# Shaping an antibody Fv against a mannose receptor lectin domain

A protein surface that mixes charged, polar and oily groups poses a chemical problem: a binder must make up for the water it strips from the polar atoms while fitting closely against the nonpolar ones. The site considered here, on a C-type lectin domain of mouse macrophage mannose receptor 1, spread such a mixture over helix, strand and loop. Every structure and binding outcome below came from computation, with none measured in an experiment.

Target sequence: FYGHCYYFESSFTRSWGQASLECLRMGASLVSIETAAESSFLSYRVEPLKSKTNFWIGMFRNVEGKWLWLNDNPVSFVNWKTGDPSGERNDCVVLASSSGLWNNIHCSSYKGFICK

Starting Fv: VH: EVQLVESGGGLVQPGGSLRLSCAASGFTFSDYDMNWVRQAPGKGLEWVGEITDSRSPVTTHYAESVKGRFTISRDDSKNSLYLQMNSLKTEDTAVYYCARVEYPESSRPGFTIIFDPWGQGTTVTVSS VL: DIVMTQTPLSLSVTPGQPASISCKSSQSLLFAGEYNLLNWVLQKPGQSPQRLIYEASNRASGVPDRFSGSGSGTDFTLKISRVEAEDVGVYYCMQVLILPTFGQGTKLEIK

Residues are numbered sequentially along each chain, without an antibody numbering scheme. Each mutant was compared with the reference, meaning the best design up to that point.

## Heavy-chain E50Q+R108T

The predicted effect of heavy-chain E50Q+R108T on affinity was detrimental. The pair removed a negative charge from CDR-H2 and a positive charge from CDR-H3. Neither the starting design nor the mutant could be placed reliably on the target, so no contact explained the decline, and neither substitution could be singled out. The start remained the reference.

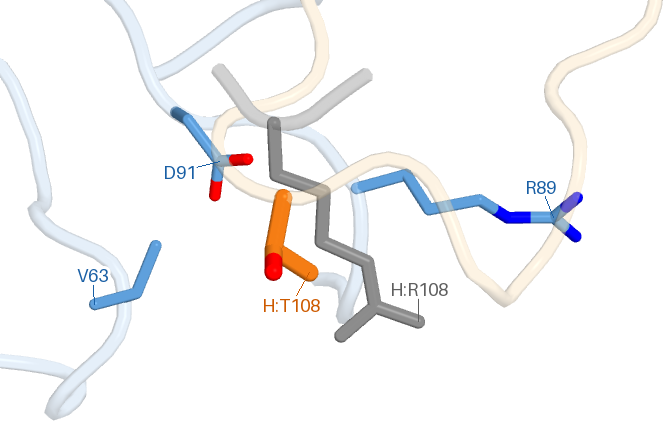
Heavy-chain R108T is shown with target V63, R89 and D91, with the old side chain gray, the new one orange and target residues blue. Each close-up shows one of several predicted models, with close polar atoms joined by dashes; the description keeps to bonds found in a majority of the models.

## Heavy-chain D53G

When heavy-chain D53G was introduced, binding was predicted to weaken. Glycine removed a carboxylate from CDR-H2 and would be expected to loosen the backbone. Either change might have mattered, but there was no trustworthy pose in which to tell them apart. Aspartate was kept.

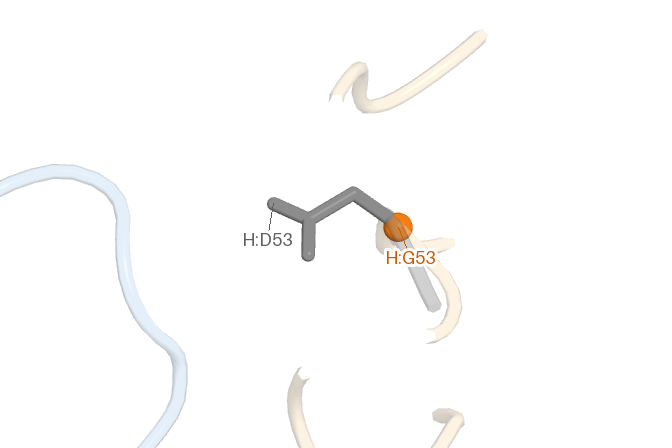
Heavy-chain D53G is shown with the old binder laid onto the new pose and no target residue close enough to draw.

## Heavy-chain R55T

Mutant heavy-chain R55T showed diminished binding in the model. A long, cationic CDR-H2 side chain became short, neutral and branched. The placement of the Fv was still uncertain, leaving the cause unresolved, and the substitution was dropped.

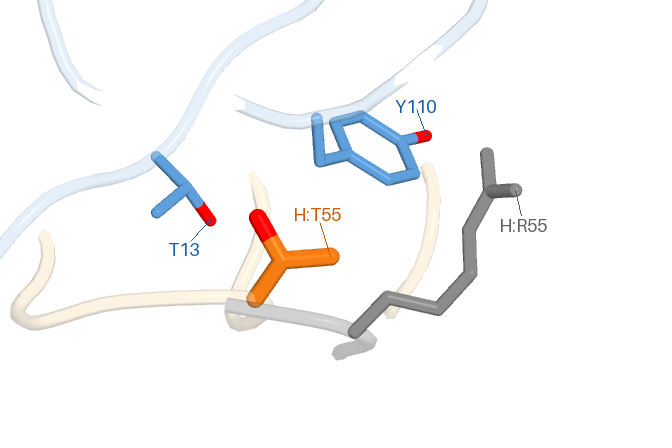
Heavy-chain R55T appears with target T13 and Y110.

## Heavy-chain P109L

Variant heavy-chain P109L behaved as a greatly improved binder in the prediction. With proline at this CDR-H3 position, the complex had no dependable pose. Leucine packed against target W16 in the helix and target F60 on a strand, and its backbone formed a hydrogen bond with that of target G17.

Proline restricts a loop's shape and lacks an amide hydrogen, so the substitution plausibly helped twice, freeing the backbone to pair with the target and supplying a nonpolar side chain to cover aromatic rings. This mutant became the reference.

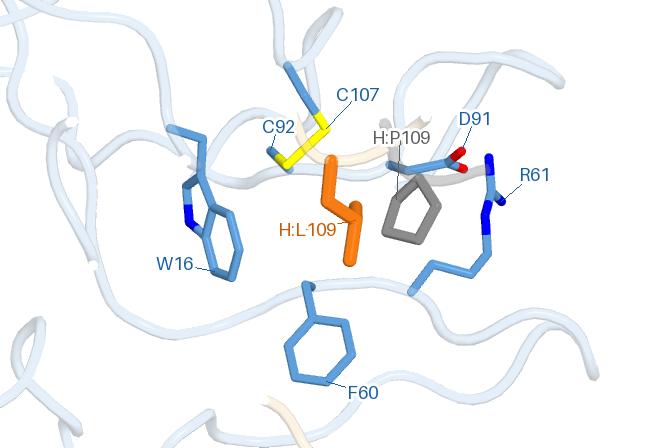
Heavy-chain P109L is drawn with target W16, F60, R61, D91, C92 and C107.

## Heavy-chain D53W

Consider heavy-chain D53W, which sharply worsened predicted binding. In the reference, this CDR-H2 aspartate formed a salt bridge with target R14 and both hydrogen-bonded to and packed against target Y110. Tryptophan kept only the packing. Nearby, heavy-chain T52 lost contact with target R14, and heavy-chain R55 lost its hold on target Y110. A bulky neutral ring apparently disrupted a whole polar network, and it was not retained.

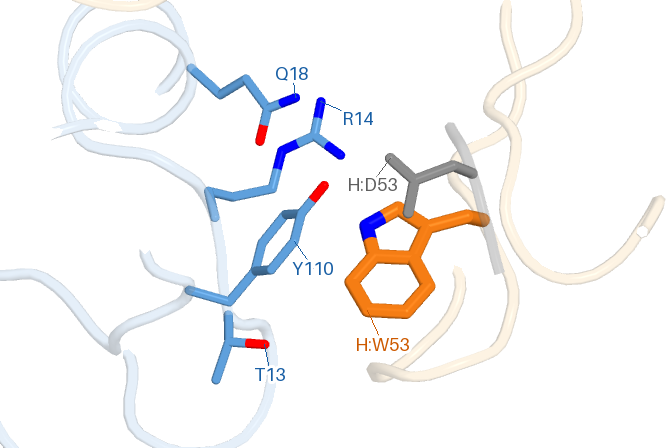
Heavy-chain D53W is shown with target T13, R14, Q18 and Y110.

## Light-chain I98L

According to the structural model, light-chain I98L increased binding. Isoleucine in CDR-L3 had rested against target L24, whereas leucine reached both L24 and R25 on the target helix. Moving the branch point farther from the backbone probably gave a better fit. The gain came despite the loss of a hydrogen bond from heavy-chain H61 to target R25 and of packing between heavy-chain R108 and target D91. The substitution joined the reference.

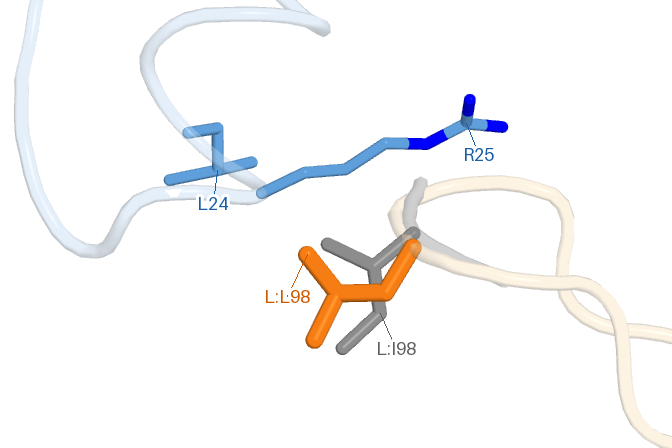
Light-chain I98L appears with target L24 and R25.

## Heavy-chain S56W + light-chain F31Y

The computed effect of heavy-chain S56W + light-chain F31Y on affinity was strongly detrimental. The CDR-H2 serine had hydrogen-bonded to the backbone and side chain of target T13, while tryptophan merely lay against that residue. Heavy-chain T52 also lost contact with target R14, as did heavy-chain D53 with target Y110.

In CDR-L1, phenylalanine had touched target S20, L21, L24 and L70. Tyrosine added a hydrogen bond to the backbone of target S20 but gave up target L21. Disruption of CDR-H2 was a plausible cause, although the pairing left the blame unassigned. Both substitutions were discarded.

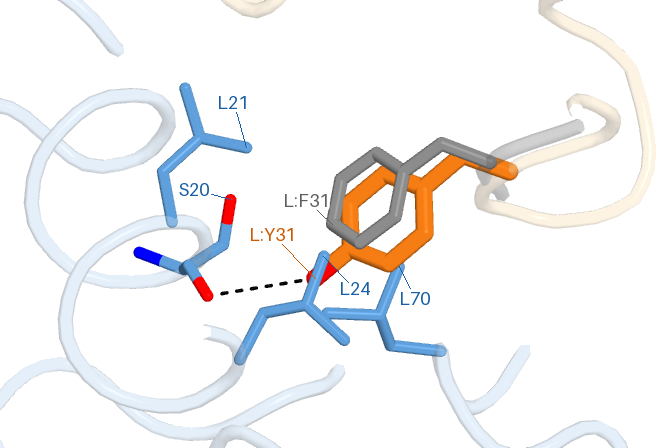
Light-chain F31Y is drawn with target S20, L21, L24 and L70.

## Light-chain L97I

When light-chain L97I was introduced, predicted binding stayed about the same. Both isomers packed against target L24, suggesting that this CDR-L3 position was less sensitive to branching than its neighbor. The reference kept leucine.

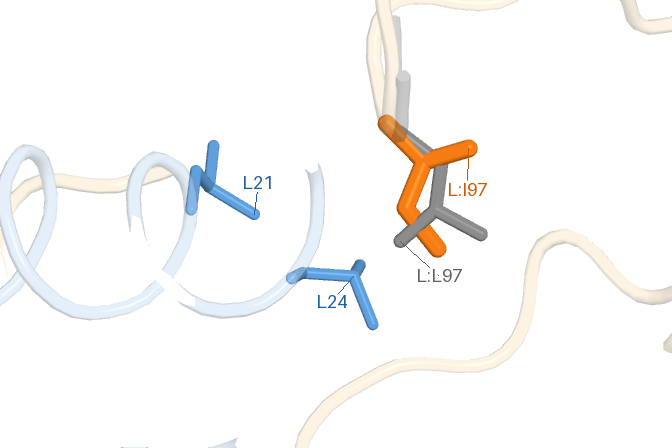
Light-chain L97I is shown with target L21 and L24.

## Heavy-chain R55K

In mutant heavy-chain R55K, modelled binding was preserved. Lysine kept the arginine's packing against target Y110 but lost the hydrogen bond to it, while heavy-chain R108 regained contact with target D91. That hydrogen bond from CDR-H2 therefore seemed either minor or easily offset. The reference was unchanged.

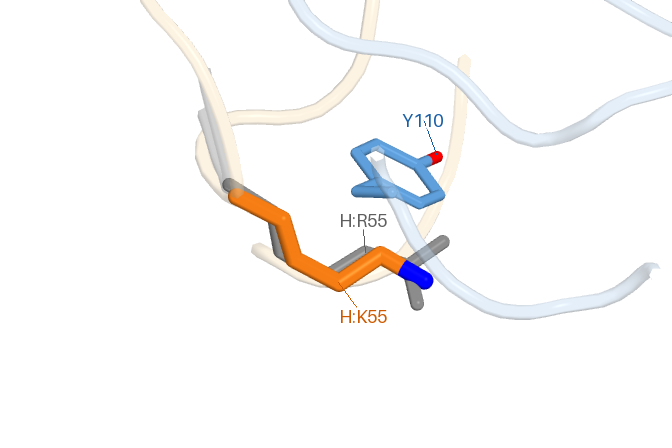
Heavy-chain R55K appears with target Y110.

## Heavy-chain D53V

Variant heavy-chain D53V behaved as a severely compromised binder in the model. Valine only grazed target R14, with no salt bridge and none of the aspartate's contacts with target Y110. Heavy-chain S56 also lost its hydrogen bonds and packing with target T13. Because compact valine fared badly just as tryptophan had, the missing carboxylate was a likelier explanation than bulk alone, and it also fitted the earlier glycine result. Aspartate stayed.

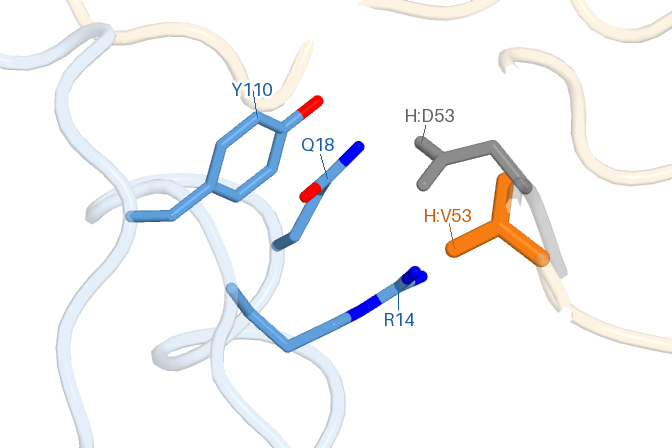
Heavy-chain D53V is drawn with target R14, Q18 and Y110.

## Heavy-chain F111Y

Consider heavy-chain F111Y, which worsened computed binding. The CDR-H3 phenylalanine had covered W16, G17 and L21 on the target helix, and tyrosine retained only the glycine contact. Elsewhere, heavy-chain S56 lost a hydrogen bond to target T13, and light-chain L98 lost contact with target R25. The added hydroxyl may have been hard to accommodate against this largely nonpolar patch. The mutant was set aside.

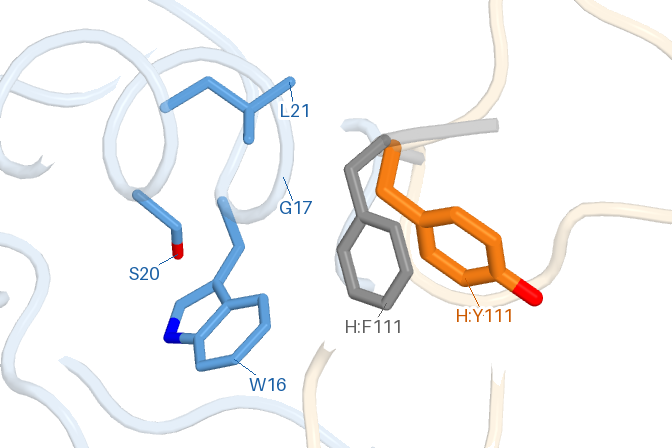
Heavy-chain F111Y is shown with target W16, G17, S20 and L21.

## Heavy-chain Y103H

According to the structural model, heavy-chain Y103H left binding essentially unaffected. Tyrosine in CDR-H3 had hydrogen-bonded to target Q18, which histidine scarcely reached. A hydrogen bond can be worth little when water serves as an equally good partner, and that may have applied here. The reference stood.

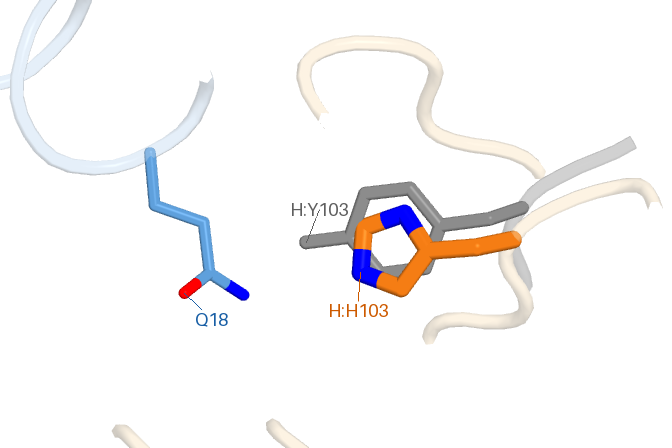
Heavy-chain Y103H appears with target Q18.

## Heavy-chain T52Q

The expected effect of heavy-chain T52Q on affinity was highly detrimental. Threonine in CDR-H2 had packed against target F12 and R14. Glutamine kept the former, lost the latter and formed a hydrogen bond with target E22.

The neighbors changed too: heavy-chain D53 lost its hydrogen bond and packing with target Y110, and heavy-chain S56 gained contact with target F12 while losing a hydrogen bond to target T13. The longer side chain probably made its new bond at the expense of the surrounding loop's fit. Threonine was retained.

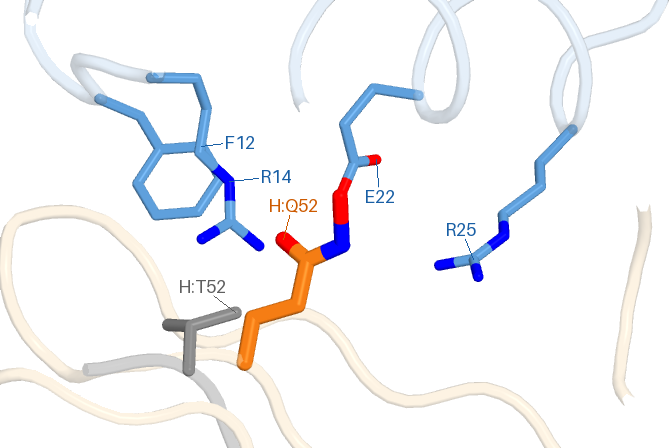
Heavy-chain T52Q is drawn with target F12, R14, E22 and R25.

## Heavy-chain Y103T+F111V

When heavy-chain Y103T+F111V was introduced, binding was predicted to improve. Two CDR-H3 rings gave way to small, branched side chains. Threonine lost the hydrogen bond to target Q18 and made no lasting contact, while valine kept target G17 but not W16 or L21. Heavy-chain R108 gained packing against target N62, light-chain F31 exchanged target L21 for W16, and light-chain L98 lost target R25.

These contacts did not readily explain the gain. Smaller side chains may have let the loop settle differently, but neither substitution was tested alone. Both were carried into the reference.

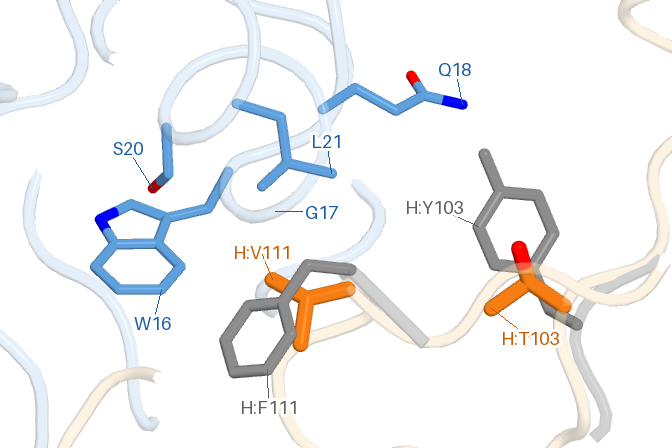
Heavy-chain Y103T+F111V is shown with target W16, G17, Q18, S20 and L21.

## Light-chain L99N

Mutant light-chain L99N preserved predicted binding. The CDR-L3 leucine had lain against target R25, whereas asparagine only brushed it. Heavy-chain H61, in the framework, gained a hydrogen bond and packing with the same arginine, which may have compensated. The substitution was not adopted.

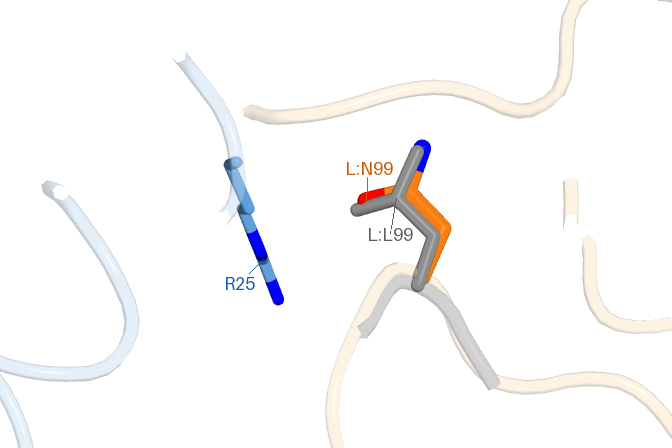
Light-chain L99N appears with target R25.

## Heavy-chain R55S + light-chain L99Y

Variant heavy-chain R55S + light-chain L99Y behaved in the model as a binder roughly equivalent to the reference. Serine, like lysine before it, kept the packing against target Y110 without the hydrogen bond. Tyrosine took over leucine's contact with target R25, which light-chain L98 also touched again. Both positions appeared tolerant, although opposing effects could have cancelled. Neither substitution was carried forward.

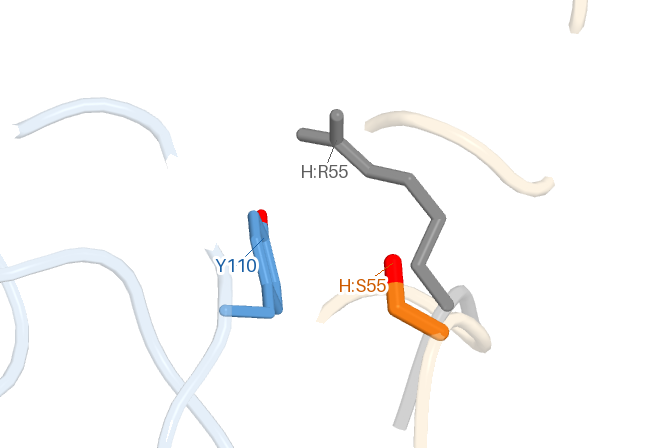
Heavy-chain R55S is drawn with target Y110.

## Heavy-chain T112R

Consider heavy-chain T112R, which improved predicted binding. Neither threonine nor arginine at this CDR-H3 position made a persistent contact with the target. However, heavy-chain P104 gained packing against target S15, Q18 and Y110, while heavy-chain R108 lost its contact with target N62. The benefit was presumably indirect, perhaps through a change in loop shape. This mutant became the reference.

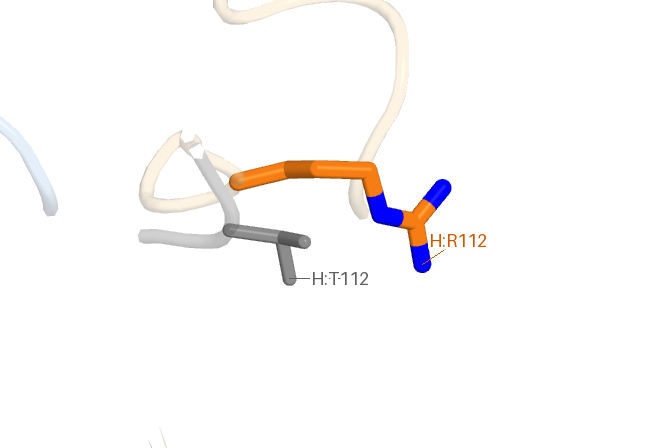
Heavy-chain T112R is shown with no target residue near enough to draw.

## The resulting design

The best design overall combined heavy-chain Y103T+P109L+F111V+T112R with light-chain I98L. It ranked far above the start and had a confidently predicted interface.

Final Fv: VH: EVQLVESGGGLVQPGGSLRLSCAASGFTFSDYDMNWVRQAPGKGLEWVGEITDSRSPVTTHYAESVKGRFTISRDDSKNSLYLQMNSLKTEDTAVYYCARVETPESSRLGVRIIFDPWGQGTTVTVSS VL: DIVMTQTPLSLSVTPGQPASISCKSSQSLLFAGEYNLLNWVLQKPGQSPQRLIYEASNRASGVPDRFSGSGSGTDFTLKISRVEAEDVGVYYCMQVLLLPTFGQGTKLEIK

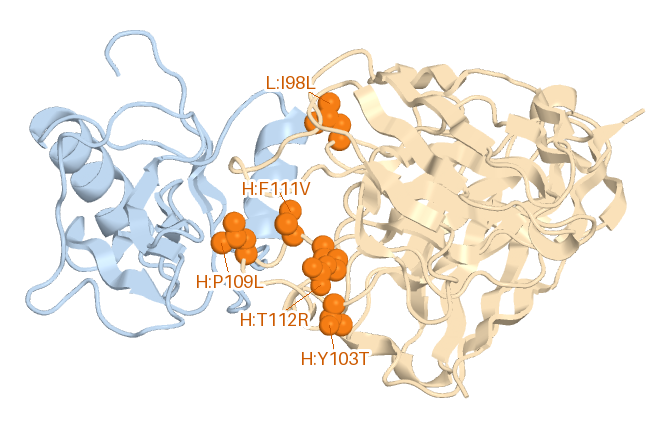
The whole final complex is shown with the target pale blue, the binder pale orange and side chains that differ from the start as orange spheres.

## What this target wants from a binder

The predictions favored nonpolar side chains along the target helix and beside it. The clearest case was leucine at heavy-chain 109, against target W16 and F60, with the backbones of heavy-chain L109 and G110 bonding to those of target G17 and Q18. Heavy-chain V111 and light-chain F31 both touched target L21 in the final complex. Light-chain L97 and L98 covered target L24, with leucine preferred to isoleucine only at light-chain 98.

Against the target loops, the models favored short, polar CDR-H2 side chains: heavy-chain D53 for target R14 and Y110, heavy-chain T52 for target F12 and R14, and probably heavy-chain S56 for target T13. Further salt bridges joined heavy-chain D33, E50 and R108 to target R14, R25 and D91, respectively, although their individual worth was not isolated.

Once the pose was established, heavy-chain 55 and 103 and light-chain 99 appeared to accept varied side chains, and arginine was favored at heavy-chain 112 without any steady contact of its own. The predictions argued against removing the carboxylate at heavy-chain 53, lengthening heavy-chain 52 to glutamine, placing tyrosine at heavy-chain 111, or combining heavy-chain S56W with light-chain F31Y. A new hydrogen bond was a poor trade when it came with the loss of established contacts around CDR-H2.